Our target was a bacterial HicA family toxin, from a type II toxin-antitoxin system: MSAGLPAITGPELIKLLKKDGWEERGNRATHGISLTKTLPNGRTRTTIIPTKSRSLPTGTLKAILSSKQTGLGREGFQELLNRG

We started from this antibody Fv, numbered sequentially along each chain: VH: EVQLQESGPSLVKPSQTLSLTCSVTGDSVTKHYQSWIRKFPGNKLEYMGYINTKGGTNYHPSLKSRISITRDTSKNQYYLQLNSVTTEDTATYYCASYGGDVWGAGTTVTVSS VL: DIVLTQSPATLSVTPGDSVSLSCRASQSVRAELHWYQQKSHESPRLLIKYADELQSGIPSRFSGSGSGTDFTLSINSVETEDFGMYFCQQVLRNPITFGGGTKLEIK

Here is the predicted structure of the unmutated complex.
Amino acid sequence: MSAGLPAITGPELIKLLKKDGWEERGNRATHGISLTKTLPNGRTRTTIIPTKSRSLPTGTLKAILSSKQTGLGREGFQELLNRG
Amino acid sequence: EVQLQESGPSLVKPSQTLSLTCSVTGDSVTKHYQSWIRKFPGNKLEYMGYINTKGGTNYHPSLKSRISITRDTSKNQYYLQLNSVTTEDTATYYCASYGGDVWGAGTTVTVSS
Amino acid sequence: DIVLTQSPATLSVTPGDSVSLSCRASQSVRAELHWYQQKSHESPRLLIKYADELQSGIPSRFSGSGSGTDFTLSINSVETEDFGMYFCQQVLRNPITFGGGTKLEIK
Repeated sequence: MSAGLPAITGPELIKLLKKDGWEERGNRATHGISLTKTLPNGRTRTTIIPTKSRSLPTGTLKAILSSKQTGLGREGFQELLNRG
Repeated sequence: EVQLQESGPSLVKPSQTLSLTCSVTGDSVTKHYQSWIRKFPGNKLEYMGYINTKGGTNYHPSLKSRISITRDTSKNQYYLQLNSVTTEDTATYYCASYGGDVWGAGTTVTVSS
Repeated sequence: DIVLTQSPATLSVTPGDSVSLSCRASQSVRAELHWYQQKSHESPRLLIKYADELQSGIPSRFSGSGSGTDFTLSINSVETEDFGMYFCQQVLRNPITFGGGTKLEIK
């Protein structure tokens, strides 16, 4: 049984996102690494993943997973974790 | 302001090739994904495929053997070619861009003897 | 292919009613679902993107909700200009697919 939102570091999340088709944009931003994903219709999603801490704060992770950034949600995040 | 306009024949005979042009004004045809969508009698929509910013294409699997989407950047146009048409290809054909923000007015194509 | 099933096929209402239109996906599309309106003799018009984000210029009586496989388009207090066809579209995976549509018509 899966518990609440699993802990993850920024670098670990970046690896998962790259496997899900996300790409780094240009140079690093001051607040972390900017990633974008181009959907099949040509629209893009953008997120910034902090890399300065070991584990992402829960609130930060929730914002990254939200419909305004990656759109993954809890279920999409678990899907990526299971994909390994 | 970006505008899209379809042009081409309104009648095509079975077994022939349907060729349509989408003329793009107000932005470059290479700046966004450019797609073709069709609407059948009975109001069913089918996303036929697209050409992306780098010229790569993706097609609906049911059409893959007979569809081609191309572009001409000097004319700022992109094209649909559908080979070996049948009466089941009778539809209104739309070009669309900006992920569905912008659509052409549509052009109705009838496939009949 | 991801199949999108819209229900009901036809919804007959009086102006002023509030309605909900359903779109169900055969597998998760996460939040990558859009809603279009198409009135007679017009091209489709984007209403809602990413399940719940209202497109600029669309009246606030329209809203979207859902994620994963179950999605709803809501119209609060239907106006006469709202009658027409409504389609959902998933854009998570190729091929991009549309639902079969819901016709909103005057009772």

The site on the target included a loop at Pro40 and Asn41, with Leu39, Gly42, Arg43 and Arg45 in the neighboring strands. Nearby lay loop residues Ser67, Gly71 and Leu72, and helical residues Asp20, Glu79 and Arg83. Every structure and binding effect I describe came from prediction, and none from the bench. Each candidate was compared with the template, meaning the best design so far.

We began with heavy-chain Tyr98Phe and Gly99Arg plus light-chain Leu92Pro, which together were predicted to disfavor binding severely. No reliable pose emerged. Tyr98 and Leu92 had only grazed the target, whereas Gly99 in CDR-H3 had hydrogen-bonded through its backbone to the target's Arg43. An arginine there might crowd and repel Arg43, though no edit could be blamed individually.

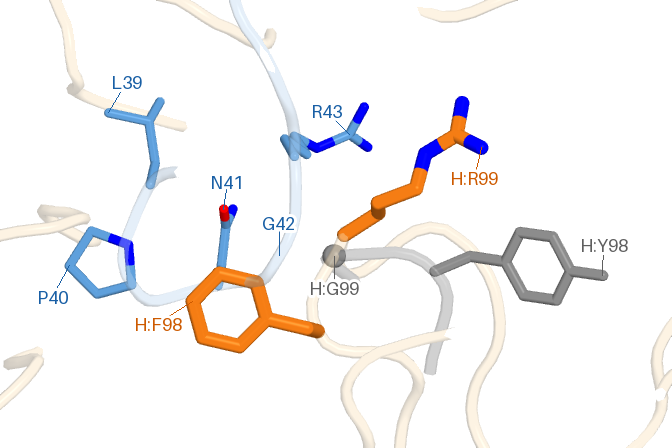
Heavy-chain Tyr98Phe and Gly99Arg are laid onto the template's pose near target Leu39 through Arg43, with old side chains gray, new ones orange and target residues blue. The close-ups each come from a single predicted structure, whose polar contacts are dashed; the text goes by what most predictions agree on, which may be fewer bonds.

With light-chain Glu32Val, the binder was expected to bind far less avidly than the template. This CDR-L1 glutamate had packed against target Leu39 and Arg45 and formed a salt bridge with the latter. Valine is shorter and uncharged, and the complex could no longer be placed confidently, suggesting that the acid was an anchor.

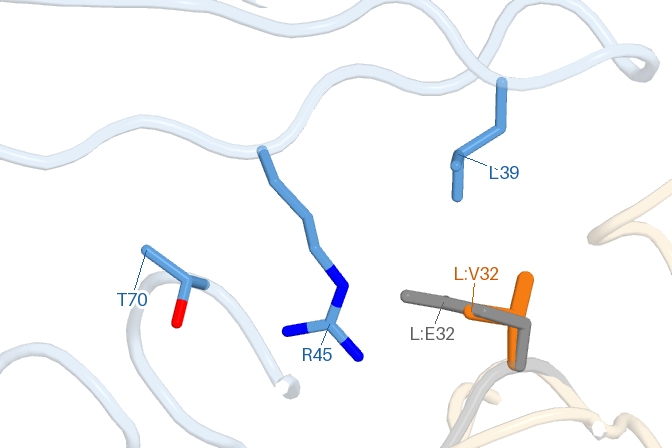
Light-chain Glu32Val is laid onto the template's pose near target Leu39, Arg45 and Thr70.

Bearing light-chain Val91Leu, the binder was modelled to bind less strongly. In CDR-L3, valine had rested on target Asn41. Leucine met Leu39 instead, and light-chain His34 lost its hydrogen bond to Asn41, so the new shape may have disturbed the fit around that asparagine.

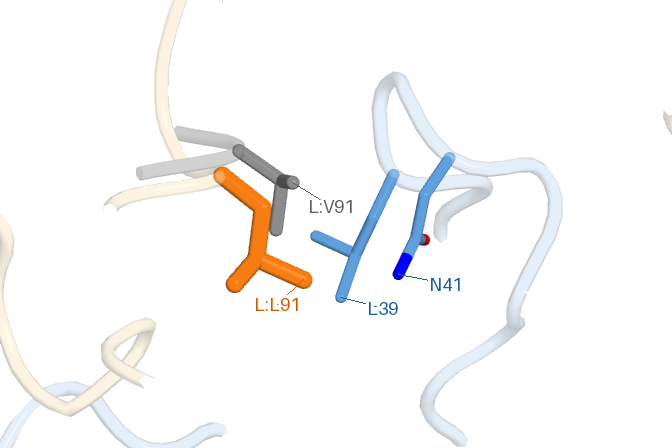
Light-chain Val91Leu is shown with target Leu39 and Asn41.

A candidate with light-chain Arg30Val, Tyr50Gln and Leu92Thr was predicted to be far less able to bind. Arg30 in CDR-L1 had formed salt bridges with target Asp20 and Glu79, while Tyr50 in CDR-L2 had covered Leu39, Arg43 and Arg45. Giving up both charge pairing and aromatic packing could have been costly, but there was no dependable pose to inspect.

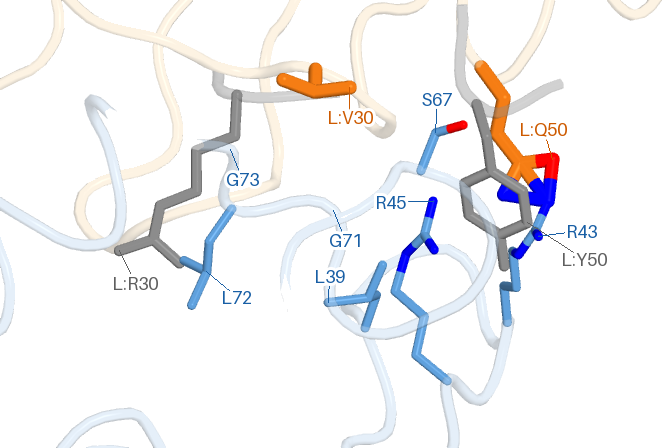
Light-chain Arg30Val and Tyr50Gln appear near target Leu39, Arg43, Arg45 and Leu72.

Once heavy-chain Tyr33Gln was made, the computed interaction was strengthened. The CDR-H1 tyrosine had lain across target Thr38, Pro40, Asn41 and Gly42. Glutamine kept the Gly42 contact and hydrogen-bonded to the backbone of Pro40, although light-chain Tyr50 stopped packing on Arg43. An amide plausibly suited the loop's exposed backbone. This candidate became the template.

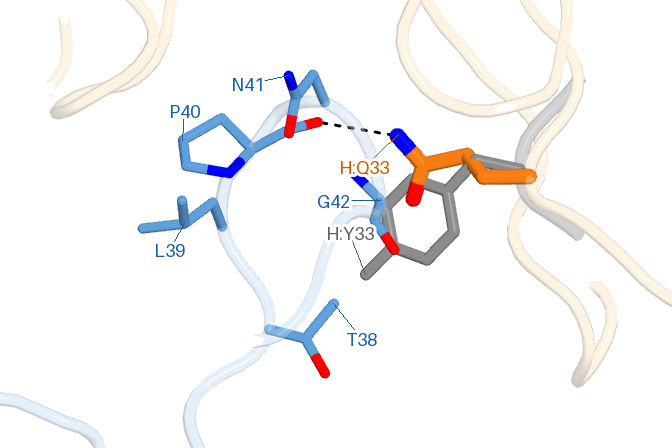
Heavy-chain Tyr33Gln is shown beside target Thr38 through Gly42.

Applied to that template, heavy-chain Asp101Asn with light-chain Arg30Phe and Tyr50Arg strongly disfavored predicted binding. The edits removed the charge pairing CDR-H3 Asp101 with target Arg43, removed Arg30's partner charge for the target's acids, and put a positive residue where Tyr50 had faced Arg45. Any of these might explain why no convincing pose formed.

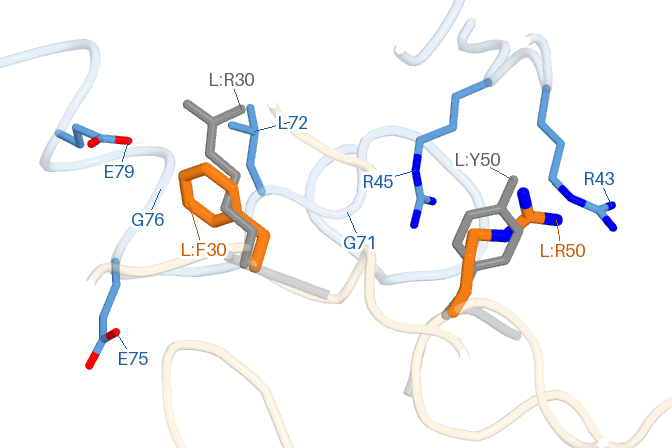
Light-chain Arg30Phe and Tyr50Arg are laid onto the template's pose near target Arg43, Arg45, Leu72 and Glu79.

With heavy-chain Tyr98Ile and light-chain Tyr50Glu and Val91Ala, the binder was expected to bind more avidly. Glu50 gave up packing on target Leu39 but added a salt bridge to Arg45. Ile98 kept a backbone hydrogen bond to Arg43 that Tyr98 had been making in this template, and Ala91 still touched Asn41. The extra charge pair may have helped, but the gain belonged to the trio, and all three edits entered the template.

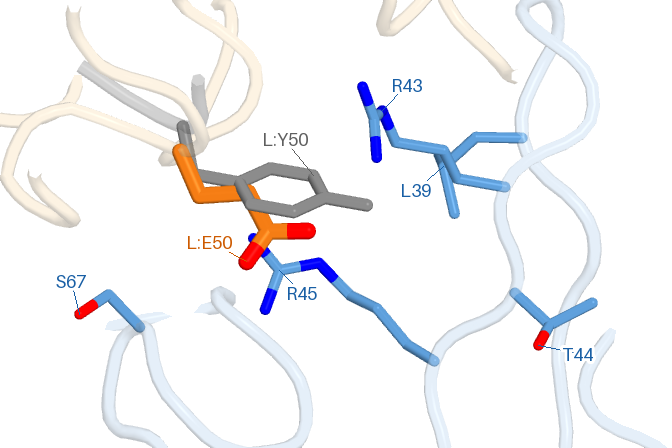
Light-chain Tyr50Glu is shown with target Leu39, Arg43 and Arg45.

Bearing heavy-chain Asp101Glu, the binder had essentially unchanged predicted strength. The longer acid still paired with target Arg43, so either length seemed acceptable. Here, as with any tie, the template stayed.

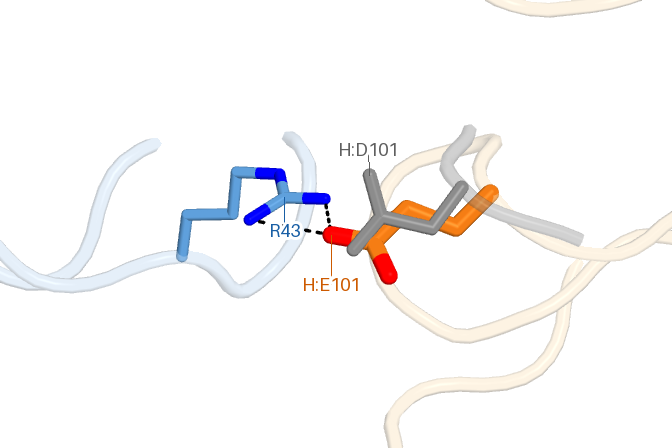
Heavy-chain Asp101Glu faces target Arg43.

Heavy-chain Asp101Glu combined with light-chain Glu50Tyr and Ala91Ile left the modelled binder about as able to bind. Glu101 held target Arg43, though heavy-chain Ile98 lost its hydrogen bond there. Tyr50 packed on Arg45 without a salt bridge, and Ile91 stayed on Asn41. Bulk alone therefore seemed a poor explanation for the earlier leucine result.

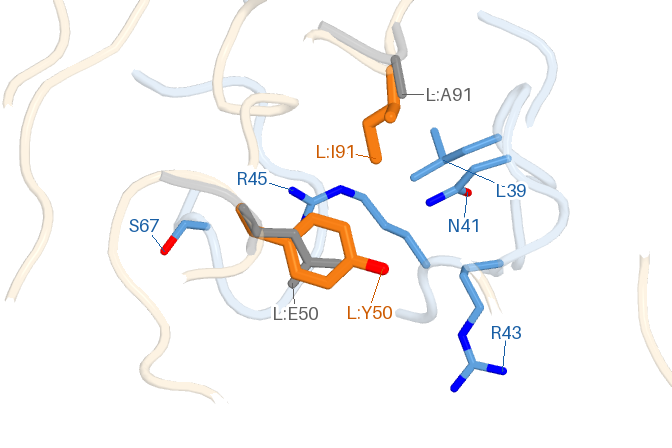
Light-chain Glu50Tyr and Ala91Ile appear with target Leu39, Asn41, Arg43 and Arg45.

Once light-chain Glu50Tyr, Asp52Ser and Asn94Leu were made, the predicted interaction was roughly preserved. Tyr50 traded the salt bridge for packing across both target arginines, Arg43 and Arg45. In CDR-L2, Ser52 lost the aspartate's hydrogen bond to Ser67, while Leu94 in CDR-L3 kept contact with Pro40. Heavy-chain Ile98's hydrogen bond and light-chain Glu32's packing on Arg45 also went, apparently at little net cost.

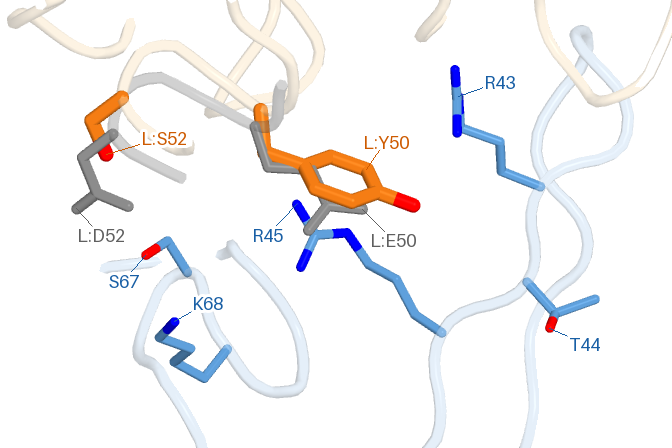
Light-chain Glu50Tyr and Asp52Ser are shown near target Arg43, Arg45 and Ser67.

Heavy-chain Gln33Tyr with light-chain Glu50Gly and Arg93Met was computed to be about binding-neutral. Tyr33 regained its broad loop packing in place of the hydrogen bond, and Gly50 hardly reached target Arg45. Met93 removed a positive charge near target Arg83. That relief might have offset the losses, but it was never tested alone.

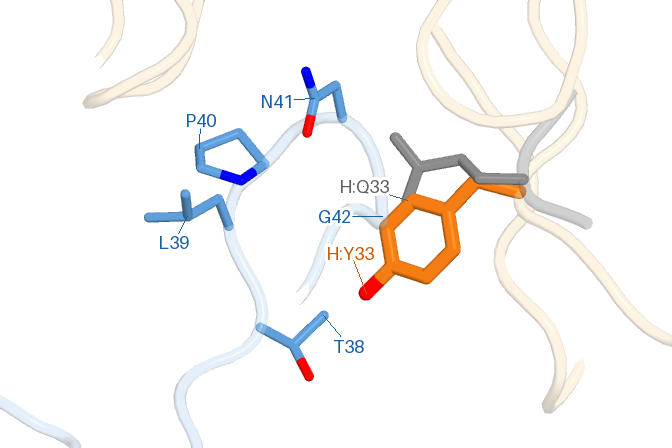
Heavy-chain Gln33Tyr sits beside target Thr38 through Gly42.

With heavy-chain Tyr50His and Ile98Gly plus light-chain Asp52Phe, the binder was expected to bind about as avidly as the template. Heavy-chain position 50, in CDR-H2, merely brushed target Pro40 either way. Gly98 lost the hydrogen bond to Arg43, Phe52 lost the one to Ser67, and light-chain Glu50 stopped packing on Arg45. A new hydrogen bond from heavy-chain Gln33 to the Asn41 backbone perhaps compensated.

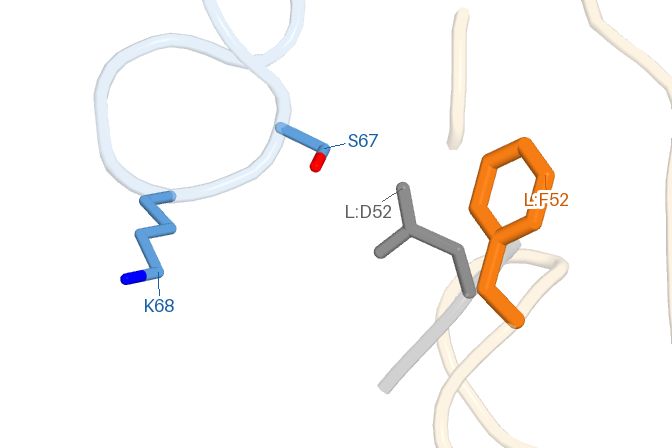
Light-chain Asp52Phe is shown near target Ser67 and Lys68.

Bearing light-chain Asp52Tyr alone, the binder kept about the same modelled strength. Packing on target Ser67 replaced the hydrogen bond, suggesting again that this bond was dispensable.

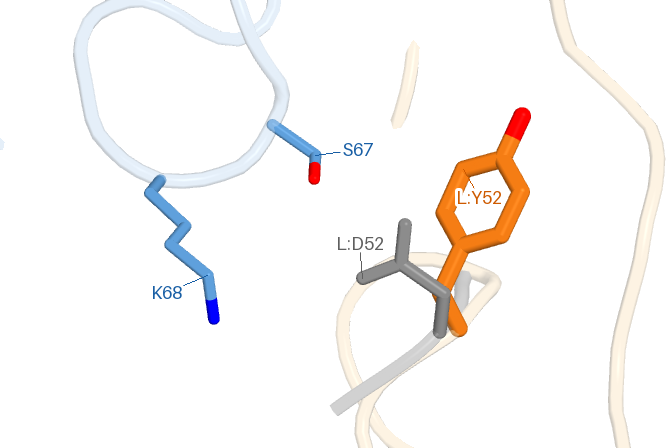
Light-chain Asp52Tyr appears with target Ser67 and Lys68.

Light-chain Ser28Glu was predicted to leave the binder about as able to bind. This CDR-L1 serine had only skimmed target Glu75 and Glu79. Glutamate brought a like charge near Glu75, which the edge of the interface seemed to tolerate.

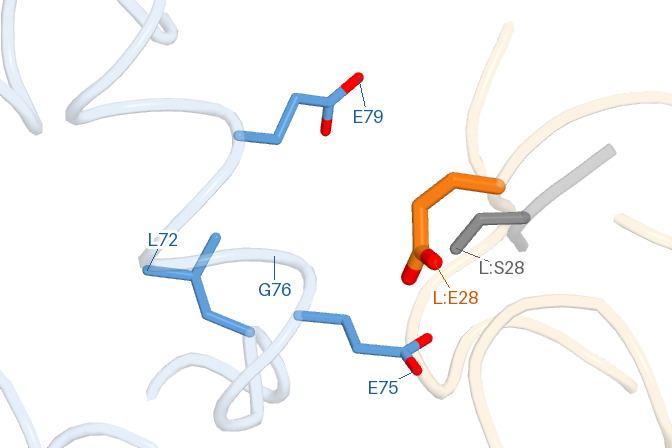
Light-chain Ser28Glu is shown near target Glu75 and Glu79.

Once light-chain Lys49Arg was made, the computed interaction was largely preserved. This framework position stayed positive beside target Arg43 and gained packing against it, while light-chain Glu32 lost packing on Arg45. The changes may have balanced.

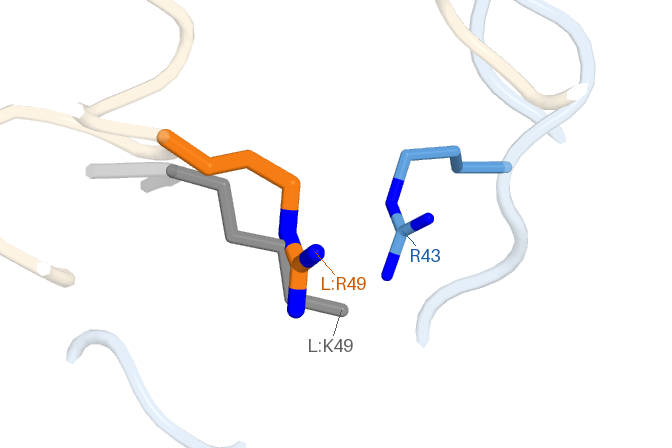
Light-chain Lys49Arg lies beside target Arg43.

Applied to the template, heavy-chain Gly100Ile with light-chain Arg30Tyr and Glu53Asn disfavored predicted binding. Tyr30 packed on target Leu72, Gly76 and Glu79 and hydrogen-bonded to Glu79, but both of the arginine's salt bridges were gone. Ile100 and Asn53 lost already faint contacts, and heavy-chain Asp101 lost its bridge to Arg43. New contacts elsewhere, including light-chain Ser28's hydrogen bond to Glu75, apparently could not make up for the missing charge pairs.

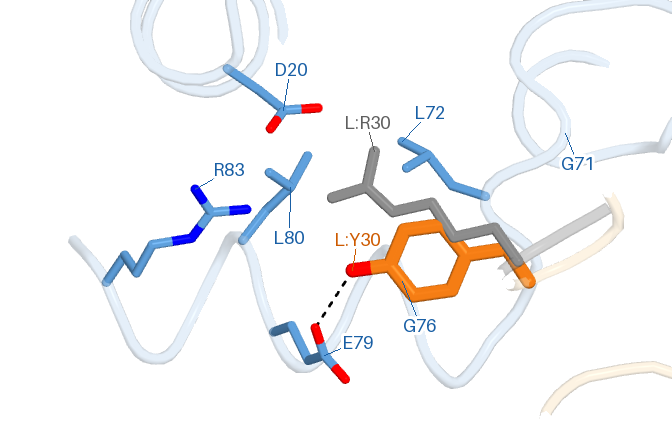
Light-chain Arg30Tyr is shown among target Asp20, Leu72, Gly76, Glu79 and Arg83.

The best design overall thus carried heavy-chain Tyr33Gln and Tyr98Ile with light-chain Tyr50Glu and Val91Ala. It had a confidently modelled interface and better predicted binding than the start: VH: EVQLQESGPSLVKPSQTLSLTCSVTGDSVTKHQQSWIRKFPGNKLEYMGYINTKGGTNYHPSLKSRISITRDTSKNQYYLQLNSVTTEDTATYYCASIGGDVWGAGTTVTVSS VL: DIVLTQSPATLSVTPGDSVSLSCRASQSVRAELHWYQQKSHESPRLLIKEADELQSGIPSRFSGSGSGTDFTLSINSVETEDFGMYFCQQALRNPITFGGGTKLEIK

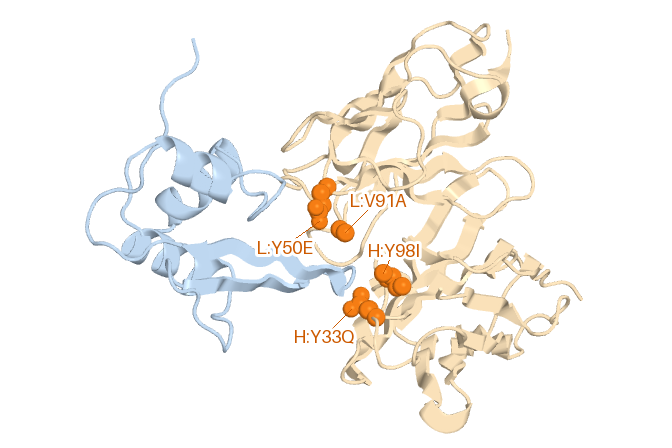
The final complex shows the target in pale blue, the binder in pale orange and the side chains that differ from the start as orange spheres.

So what did this target want? The predictions favored complementary charges: light-chain Glu32 against Arg45, either acid at heavy-chain 101 against Arg43, and light-chain Arg30 against Asp20 and Glu79. Of these, only Glu32 had its charge removed in isolation. Around the target's Pro40 loop, they favored glutamine at heavy-chain 33 and a light-chain 91 side chain that stayed on Asn41, as alanine, valine and isoleucine did. Glutamate suited light-chain 50, although tyrosine and glycine were tolerated in combinations, and light-chain 52 was permissive.

The predictions argued against valine at light-chain 32 and leucine at light-chain 91. Less certainly, since these edits came in groups, they also argued against giving up light-chain Arg30 or placing arginine at heavy-chain 99 or light-chain 50, facing the target's own arginines.